# Remodelling a nanobody against an archaeal glutaredoxin domain

The binder covers a largely helical surface of an archaeal glutaredoxin domain-containing protein, where aromatic and aliphatic side chains lie among charged ones. It is a 116-residue nanobody that reaches this surface with its three CDRs and part of its framework.

Target: MRPIGFLKDDSVTMTAQTVRAQTKPLKRYWRLKTLEKFQQLLEECETDFLLFTQTVCPYCTLAKRTLDWKGLTYTVVNFDHEGDLRFDVVRETGHRTVPICYDIRGDEPIFVGGSDHLLKYL

Starting nanobody: QVQLQESGGGLVQAGGSLRLSCAASGNTSGDLLVGWYRQAPGKEREFVAGIFRTLSLYADSVKGRFTISRDNAKNTVYLQMNSLKPEDTAVYYCAAVDLQTDEEYWGQGTQVTVSS

Computed backbone of the complex, before any changes:
């Protein structure tokens, strides 16, 4: 094949800048992407609370029942369906177990903690 | 399977006190969330109080007047009701949730009547 010019587009300067962007570590790109997802979940949540859970989670059941008792609404984000997200949420909160509970009702999300913290908070 | 038996209901004058008991039997070794609910005639059943281990939660209408507690040796949860008002008149139900299975268990209810 005669490579040409068509490979060849007028992007020589853009190509150099693109090459520099391509040398950024893939781990950094992936981490930034999952952190952005976490922030988006907090910003777009329209319920009273946001819960990060996993599929087998007795304390997640406790949190849900507690919110139901108070007539509060909540959104569930299951880490088993969002595997890479867990690392960022745990790093940002310092809370290693599920559930991880956020109060969304105010102007800014408030990290509440786990189910025992939620019972005391309400 | 968990079976719940309420007791302690009755007639009491306003300002008085009453203690309800909810005795659990069967497979009670799991993490049970235990709650009291009440239903007055013509009204929907409403949450009153709940307990998990040492942590408790109350409906706003009873906070400060009612106290939920448990005796693990007897597998029994108590609802101490003080400063009773006619508005507290209802059938009181004990309920438990097995947090592992999300299964609910209910007692038969006990009548509490608060006279003026």
């Amino acid at each position: 094949m005669r490579p040409i010019g068509f490979l060849k587009d007028d992007s020589v300067t853009m190509t150099a800048q693109t090459v520099r962007a391509q040398t950024k570590p893939l781990k950094r790109y992936w981490r930034l992407k999952t952190l952005e997802k976490f922030q988006q979940l907090l910003e777009e949540c329209e319920t009273d609370f946001l819960l990060f859970t996993q599929t087998v989670c007795p304390y997640c059941t406790l949190a849900k029942r507690t919110l139901d008792w108070k007539g509060l609404t909540y959104t569930v984000v299951n880490f088993d369906h969002e595997g890479d997200l867990r690392f960022d949420v745990v790093r940002e909160t310092g809370h290693r177990t599920v559930p991880i509970c956020y109060d969304i009702r105010g102007d800014e999300p408030i990290f509440v903690g786990g189910s025992d913290h939620l019972l005391k908070y309400l | 399977q968990v079976q719940l038996q309420e007791s302690g209901g009755g007639l009491v004058q306003a300002g008085g006190s009453l203690r309800l008991s909810c005795a659990a039997s069967g497979n009670t070794s799991g993490d049970l969330l235990v709650g009291w609910y009440r239903q007055a005639p013509g009204k929907e059943r409403e949450f009153v109080a709940g307990i998990f281990r040492t942590l408790s939660l109350y409906a706003d209408s009873v906070k400060g007047r009612f106290t939920i507690s448990r005796d693990n040796a007897k597998n029994t949860v108590y609802l101490q009701m003080n400063s009773l008002k006619p508005e507290d008149t209802a059938v009181y139900y004990c309920a438990a949730v097995d947090l592992q299975t999300d299964e609910e268990y209910w007692g038969q209810g006990t009548q509490v009547t608060v006279s003026s």

Numbering is sequential along each chain, with no antibody scheme applied. All structures and binding outcomes here are computed, and none comes from an assay. Each mutant is compared with its parent, the best design up to that point, and all replacements are in the binder.

## D31N+L55I+Q100D

Binder L55, in CDR2, packs against target D116, L119 and K120. Q100, in CDR3, rests on target P58, while D31 has no persistent partner. For this mutant, the predicted strength of binding shrinks. No reliable pose emerges, so the loss cannot be traced to a contact, and the starting design remains the parent.

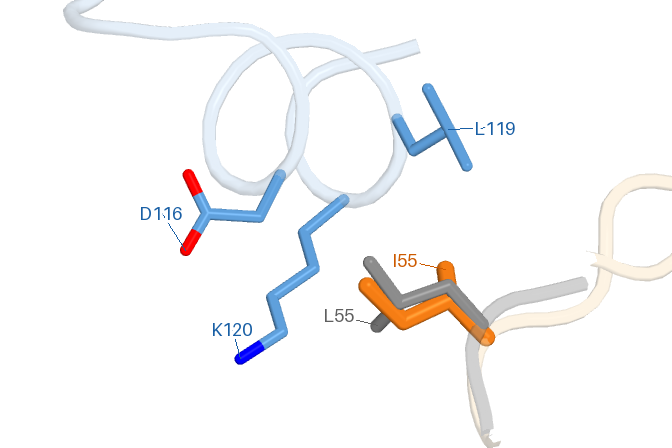
L55I beside target D116, L119 and K120, with the old side chain gray, the new one orange and target residues blue. In every panel, a dashed line is a polar contact in that particular model; only those that persist from model to model count as bonds in the text.

## L55I+V97I+Q100D

The same replacements at L55 and Q100 now accompany a larger side chain at V97, which lies against target R65. The combination appears detrimental to modelled binding, and the pose is again uncertain. A carboxylate may be a poor neighbour for target P58, but the shared isoleucine prevents our singling it out.

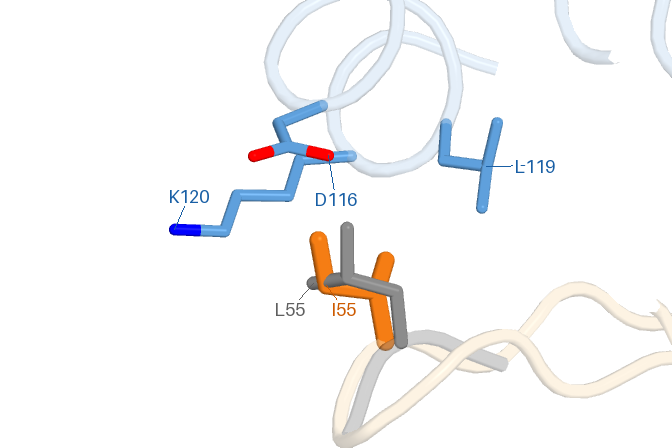
L55I with target D116, L119 and K120.

## L55R+L57Y+Y58D

Besides L55, this changes L57, which packs on target W69, K70 and L122, and Y58, whose backbone hydrogen-bonds to K70. Predicted binding is greatly diminished, with no dependable placement. Putting new charges and extra bulk into one short stretch may disrupt CDR2's fit.

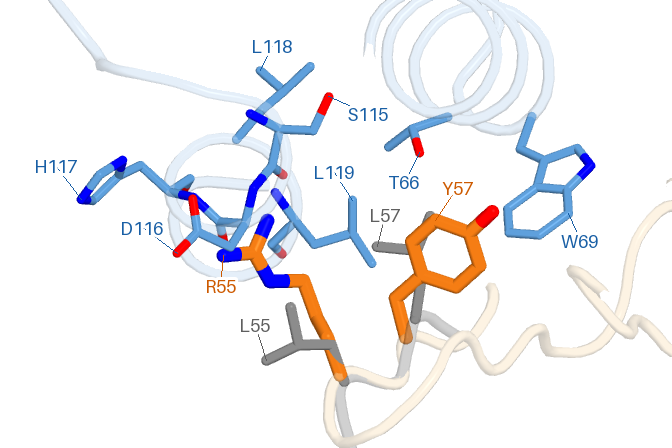
L55R and L57Y laid onto the parent's pose, near target W69, D116 and L119.

## L33F+Y58D+D102L

L33, in CDR1, sits against target L62, R65 and W69. D102 forms a salt bridge with that arginine, and Y58 holds target K70 through its backbone. The modelled interaction loses much of the parent's strength, and its geometry is unresolved. Leucine cannot form the salt bridge, and phenylalanine may crowd the site.

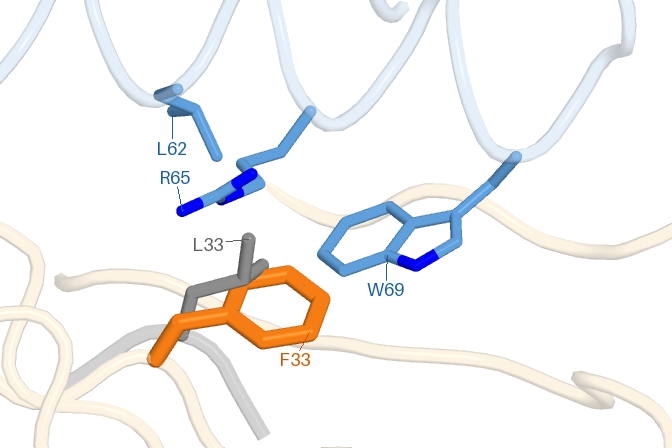
L33F among target L62, R65 and W69.

## F52M+L55Y+Y58D

F52 packs on target Y59 and L62, while L55 and Y58 meet the target around L119 and K70, respectively. The computed verdict on binding is much worse, with no trustworthy pose. Methionine gives up a flat ring against target Y59, which could matter, though the other replacements confound it.

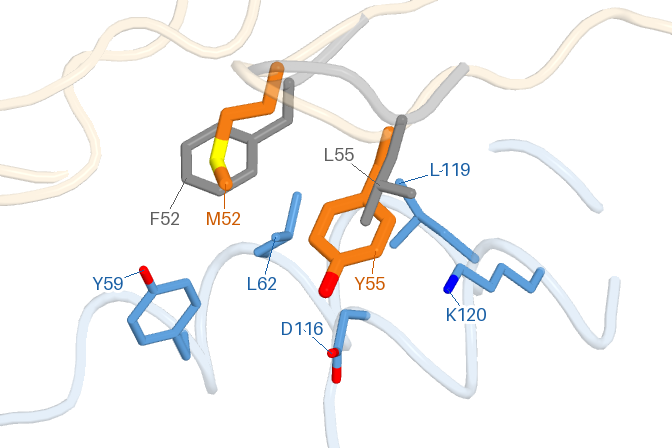
L55Y and F52M superimposed on the parent's pose, with target Y59, L62, D116, L119 and K120.

## G50F+L55H+L57Y

G50 only grazes target W69, while L55 and L57 cover the patch running from that tryptophan to K120. In this mutant the predicted interaction is severely weakened, and no convincing complex forms. Every replacement adds a ring, perhaps more than this surface can accommodate.

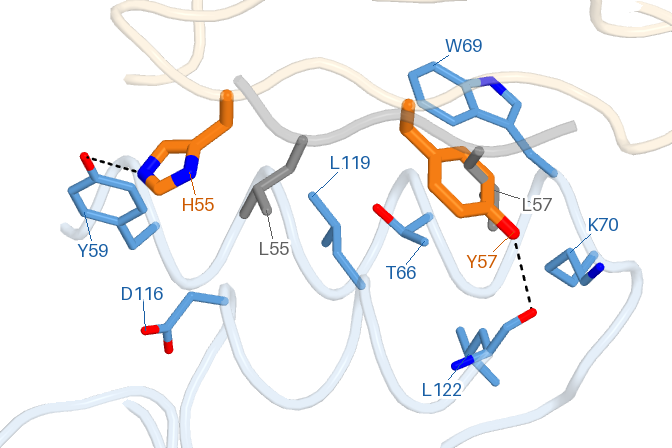
L57Y and L55H near target W69, K70, D116, L119 and L122.

## R53L+L57Y+E104Q

R53 hydrogen-bonds to target Y59, L57 leans on target W69 and its neighbours, and E104 both packs and pairs charges with target R65. Expected binding strength falls sharply. The model offers no firm contacts, but leucine lacks arginine's hydrogen-bonding group and glutamine lacks glutamate's charge, so both are plausible costs.

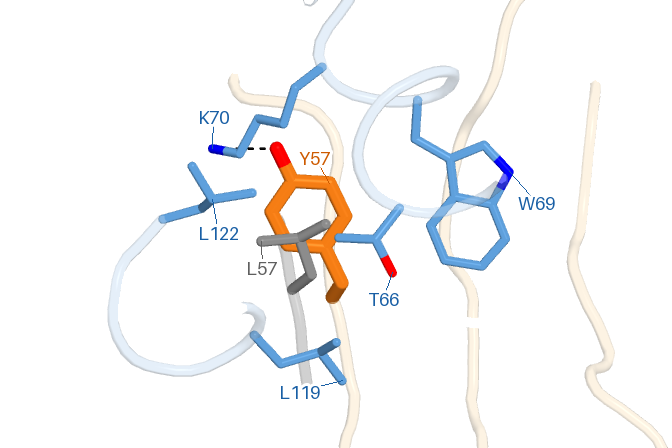
L57Y with target T66, W69, K70, L119 and L122.

## L33H+L99I+D102W

L99 packs on target P58, T61 and L62, while L33 and D102 both engage target R65. These replacements appear highly detrimental to predicted binding and leave the pose in doubt. Histidine brings polarity to a largely hydrophobic contact and tryptophan removes an acid, and either could contribute.

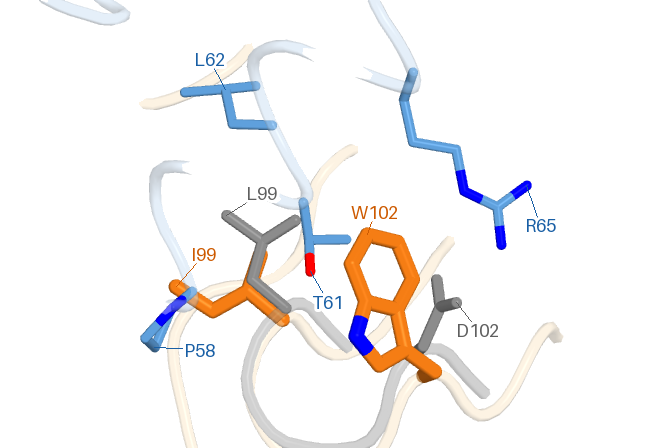
D102W and L99I placed on the parent's pose, beside target P58, T61, L62 and R65.

## L57S+Y58N+Q100L

Here the changes fall on L57 and Y58, which both contact target K70, and on Q100, next to target P58. Modelled binding is diminished, without a well-defined complex. Serine probably covers too little of the surface around target W69. With tyrosine also appearing only in weaker mutants, position 57 may need leucine's particular shape.

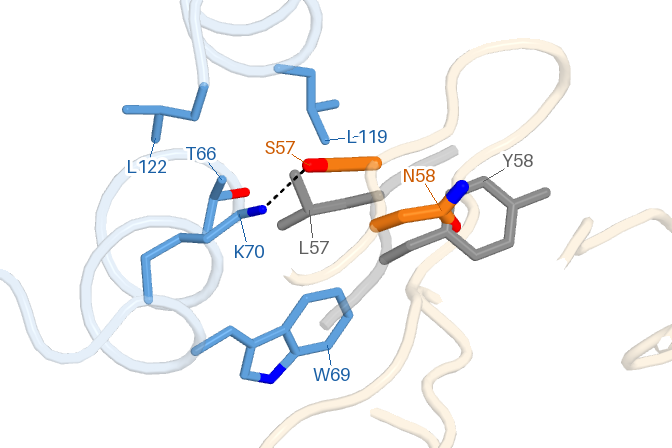
L57S and Y58N near target T66, W69, K70, L119 and L122.

## D31N+L55I+S56G

Neither D31 nor S56 has a lasting target contact, whereas L55 touches target D116, L119 and K120. The predicted interaction gains greatly over the parent, and all three replacements are carried forward.

I55 keeps target L119 and K120 but lets go of D116, and N31 and G56 stay uninvolved, so the contacts do not explain the gain. Glycine may let CDR2 adopt a more comfortable backbone conformation. The first mutant also had D31N+L55I, but it differs in both carrying Q100D and lacking S56G, so glycine's effect is not isolated.

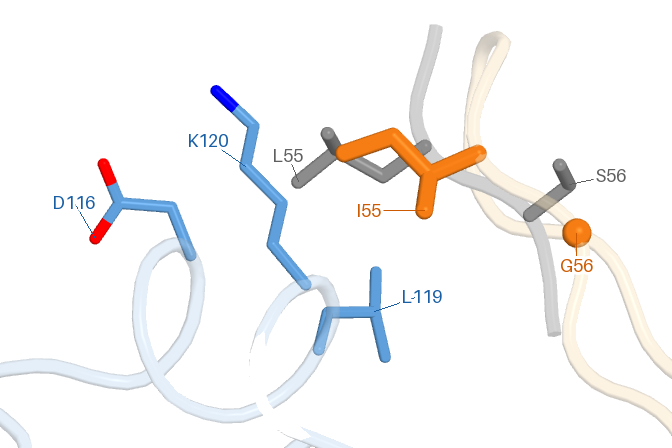
L55I and S56G with target D116, L119 and K120.

## G50S+I51V+L99M

In the new parent, G50 and I51 just brush target W69, and L99 lies on target P58, T61 and L62. The computed verdict is a large loss of binding, with no secure pose. Position 50 may have little room for any side chain, or methionine may fit less snugly than leucine.

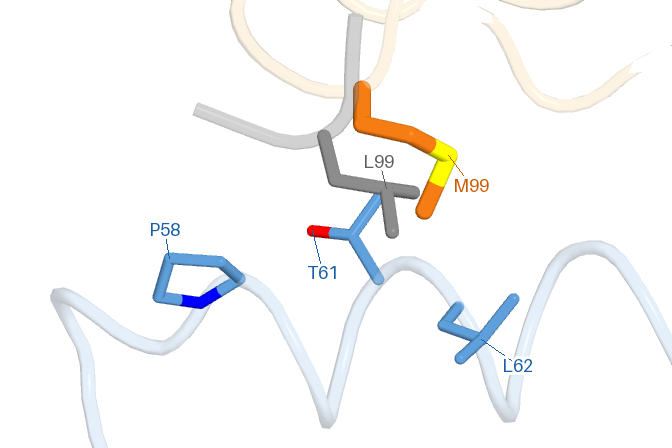
L99M against target P58, T61 and L62.

## N31D+F52M+D102S

N31, which has no regular partner, reverts to aspartate. F52 now reaches target L119 as well as Y59 and L62, and D102 still pairs with target R65. The modelled interaction is greatly weakened and cannot be placed reliably. Losing both the ring and the salt bridge is a plausible cause, and the reversion's share is unknown.

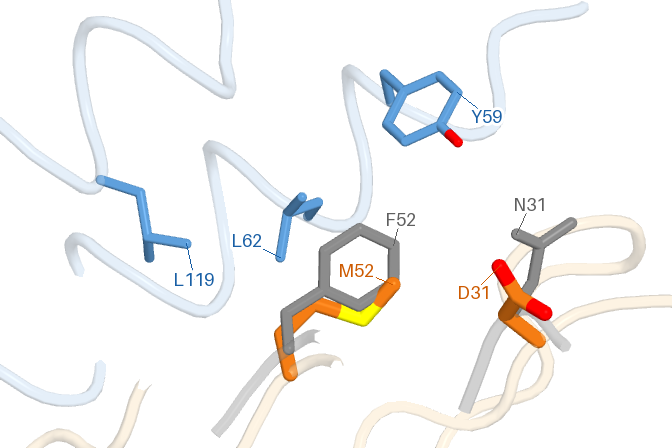
F52M and N31D, with target Y59, L62 and L119.

## L33V+Y58L+L99V

L33 and L99 both pack on target L62, and Y58 makes its backbone bond to target K70. For this mutant, predicted binding strength drops steeply and the pose is uncertain. Valine is shorter than leucine and branches nearer the backbone, so it may leave gaps around target L62.

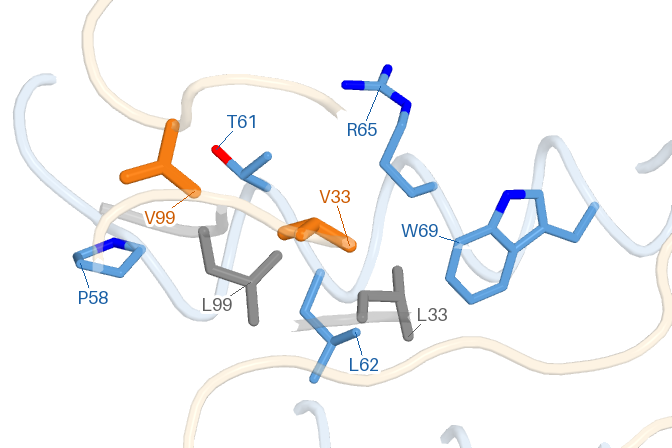
L33V and L99V with target P58, T61, L62, R65 and W69.

## V34L+I55L+L99V

V34 has only glancing contact with target W69, I55 lies on target L119 and K120, and L99 covers target P58, T61 and L62. Conservative as it is, the set appears very detrimental to computed binding and yields no credible pose. Isoleucine, methionine and valine at 99 have all accompanied large losses, suggesting a shape-specific fit, though none was tested alone.

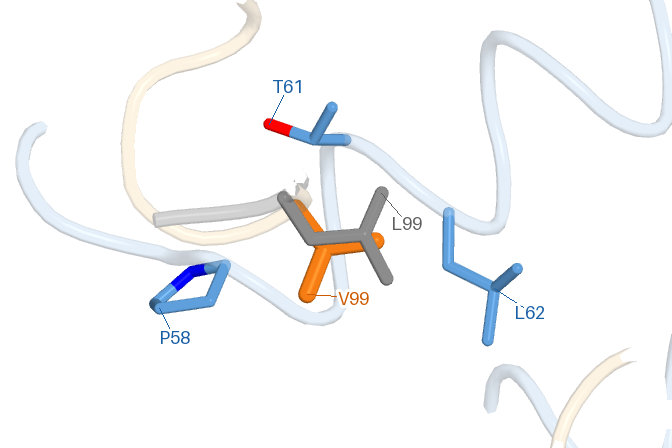
L99V beside target P58, T61 and L62.

## N31S+L57M+V97Y

N31 makes no sustained contact, L57 packs on target T66, W69, K70 and L122, and V97 touches target R65. Expected binding is heavily diminished, and the contacts cannot be read. Tyrosine may be too large beside the arginine, and methionine may not reproduce leucine's branched shape.

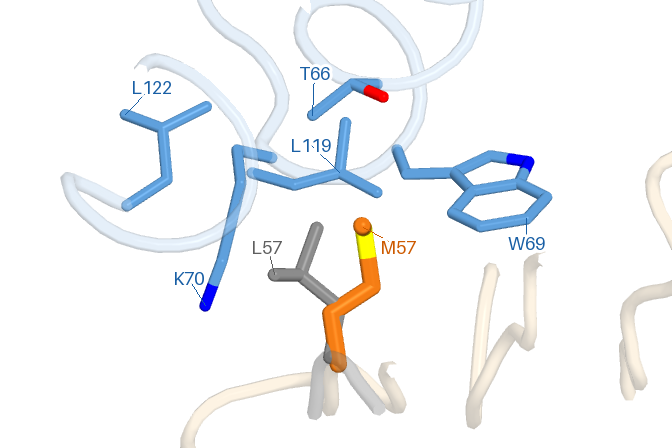
L57M among target T66, W69, K70, L119 and L122.

## L33I+G35H+D102N

L33 packs on target L62, R65 and W69, G35 skims that tryptophan, and D102 supplies its salt bridge to R65. The modelled interaction loses strength against the parent.

I33 keeps target L62 and W69 but loses R65. N102 packs on target T61 and offers R65 a hydrogen bond in place of the salt bridge. H35 packs on target W69, while binder Y37 stops doing so. The likely reading is a poorer grip on the arginine, with one tryptophan contact merely traded for another.

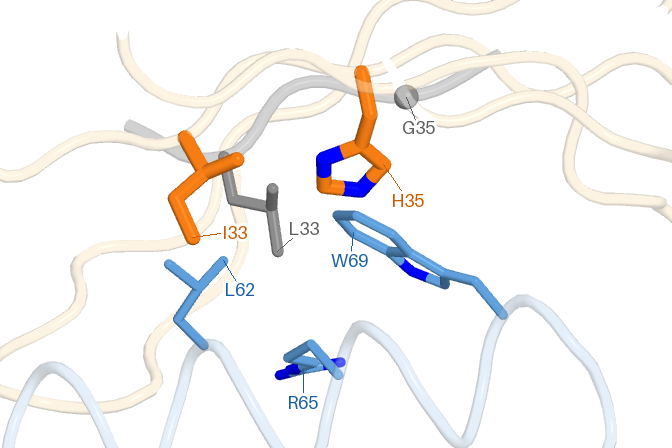
L33I and G35H with target L62, R65 and W69.

## V34Y+V97I+D98V

V34 is at the fringe of target W69, V97 packs on target R65, and D98 has no consistent partner. The computed verdict on binding is improved, and these replacements are kept.

Y34 still only brushes the tryptophan, I97 stays on the arginine, and V98 finds no steady contact. The gains are nearby: binder L99 adds a backbone hydrogen bond to target T61, Q100 packs on target P58, and D102 packs on target T61. CDR3 may be seated better, but no single replacement can take the credit.

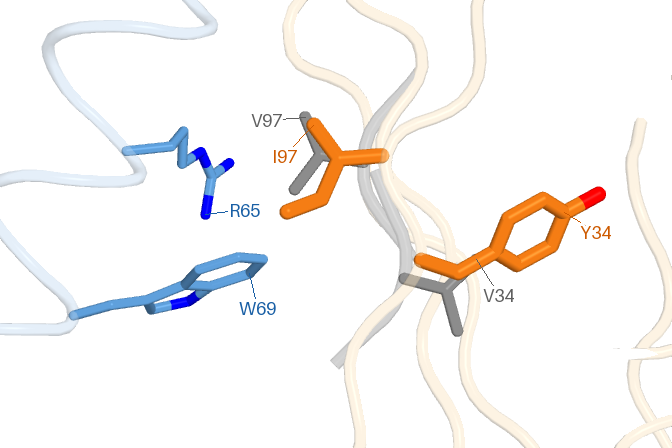
V97I and V34Y with target R65 and W69.

## The resulting design

The best design carries D31N+V34Y+L55I+S56G+V97I+D98V. It is predicted to bind far better than the starting nanobody, and its interface is modelled with confidence.

Final nanobody: QVQLQESGGGLVQAGGSLRLSCAASGNTSGNLLYGWYRQAPGKEREFVAGIFRTIGLYADSVKGRFTISRDNAKNTVYLQMNSLKPEDTAVYYCAAIVLQTDEEYWGQGTQVTVSS

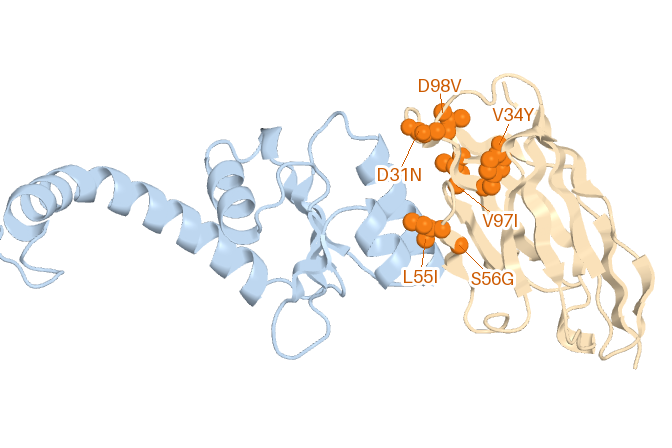
The whole final complex, with the target pale blue, the binder pale orange and side chains that differ from the start as orange spheres.

## What this target wants

The predictions favor hydrophobic cover for target L62 and W69. Binder L33 spans both, F52 and L99 flank the leucine, and L57, with framework Y37 and F47, surrounds the tryptophan. Leucine looks preferable at 33, 57 and 99, and phenylalanine at 52. Isoleucine suits 55, against target L119 and K120, and 97, against target R65.

They also favor acids facing the target's basic residues: binder D102 and E104 for R65, and D60 for K70. Hydrogen bonds from binder R53 to target Y59, Y37 to target W69, and the Y58 backbone to target K70 complete the interface.

The modelled gains came with modest changes in packing, alongside replacements that make little or no contact, including G56 and V98. Avoid neutralizing the acids at 102 and 104, placing rings at 33, 55, 57 or 97, enlarging G50, or adding aspartate at 58 or 100. Since every mutant combined several replacements, these remain inferred preferences.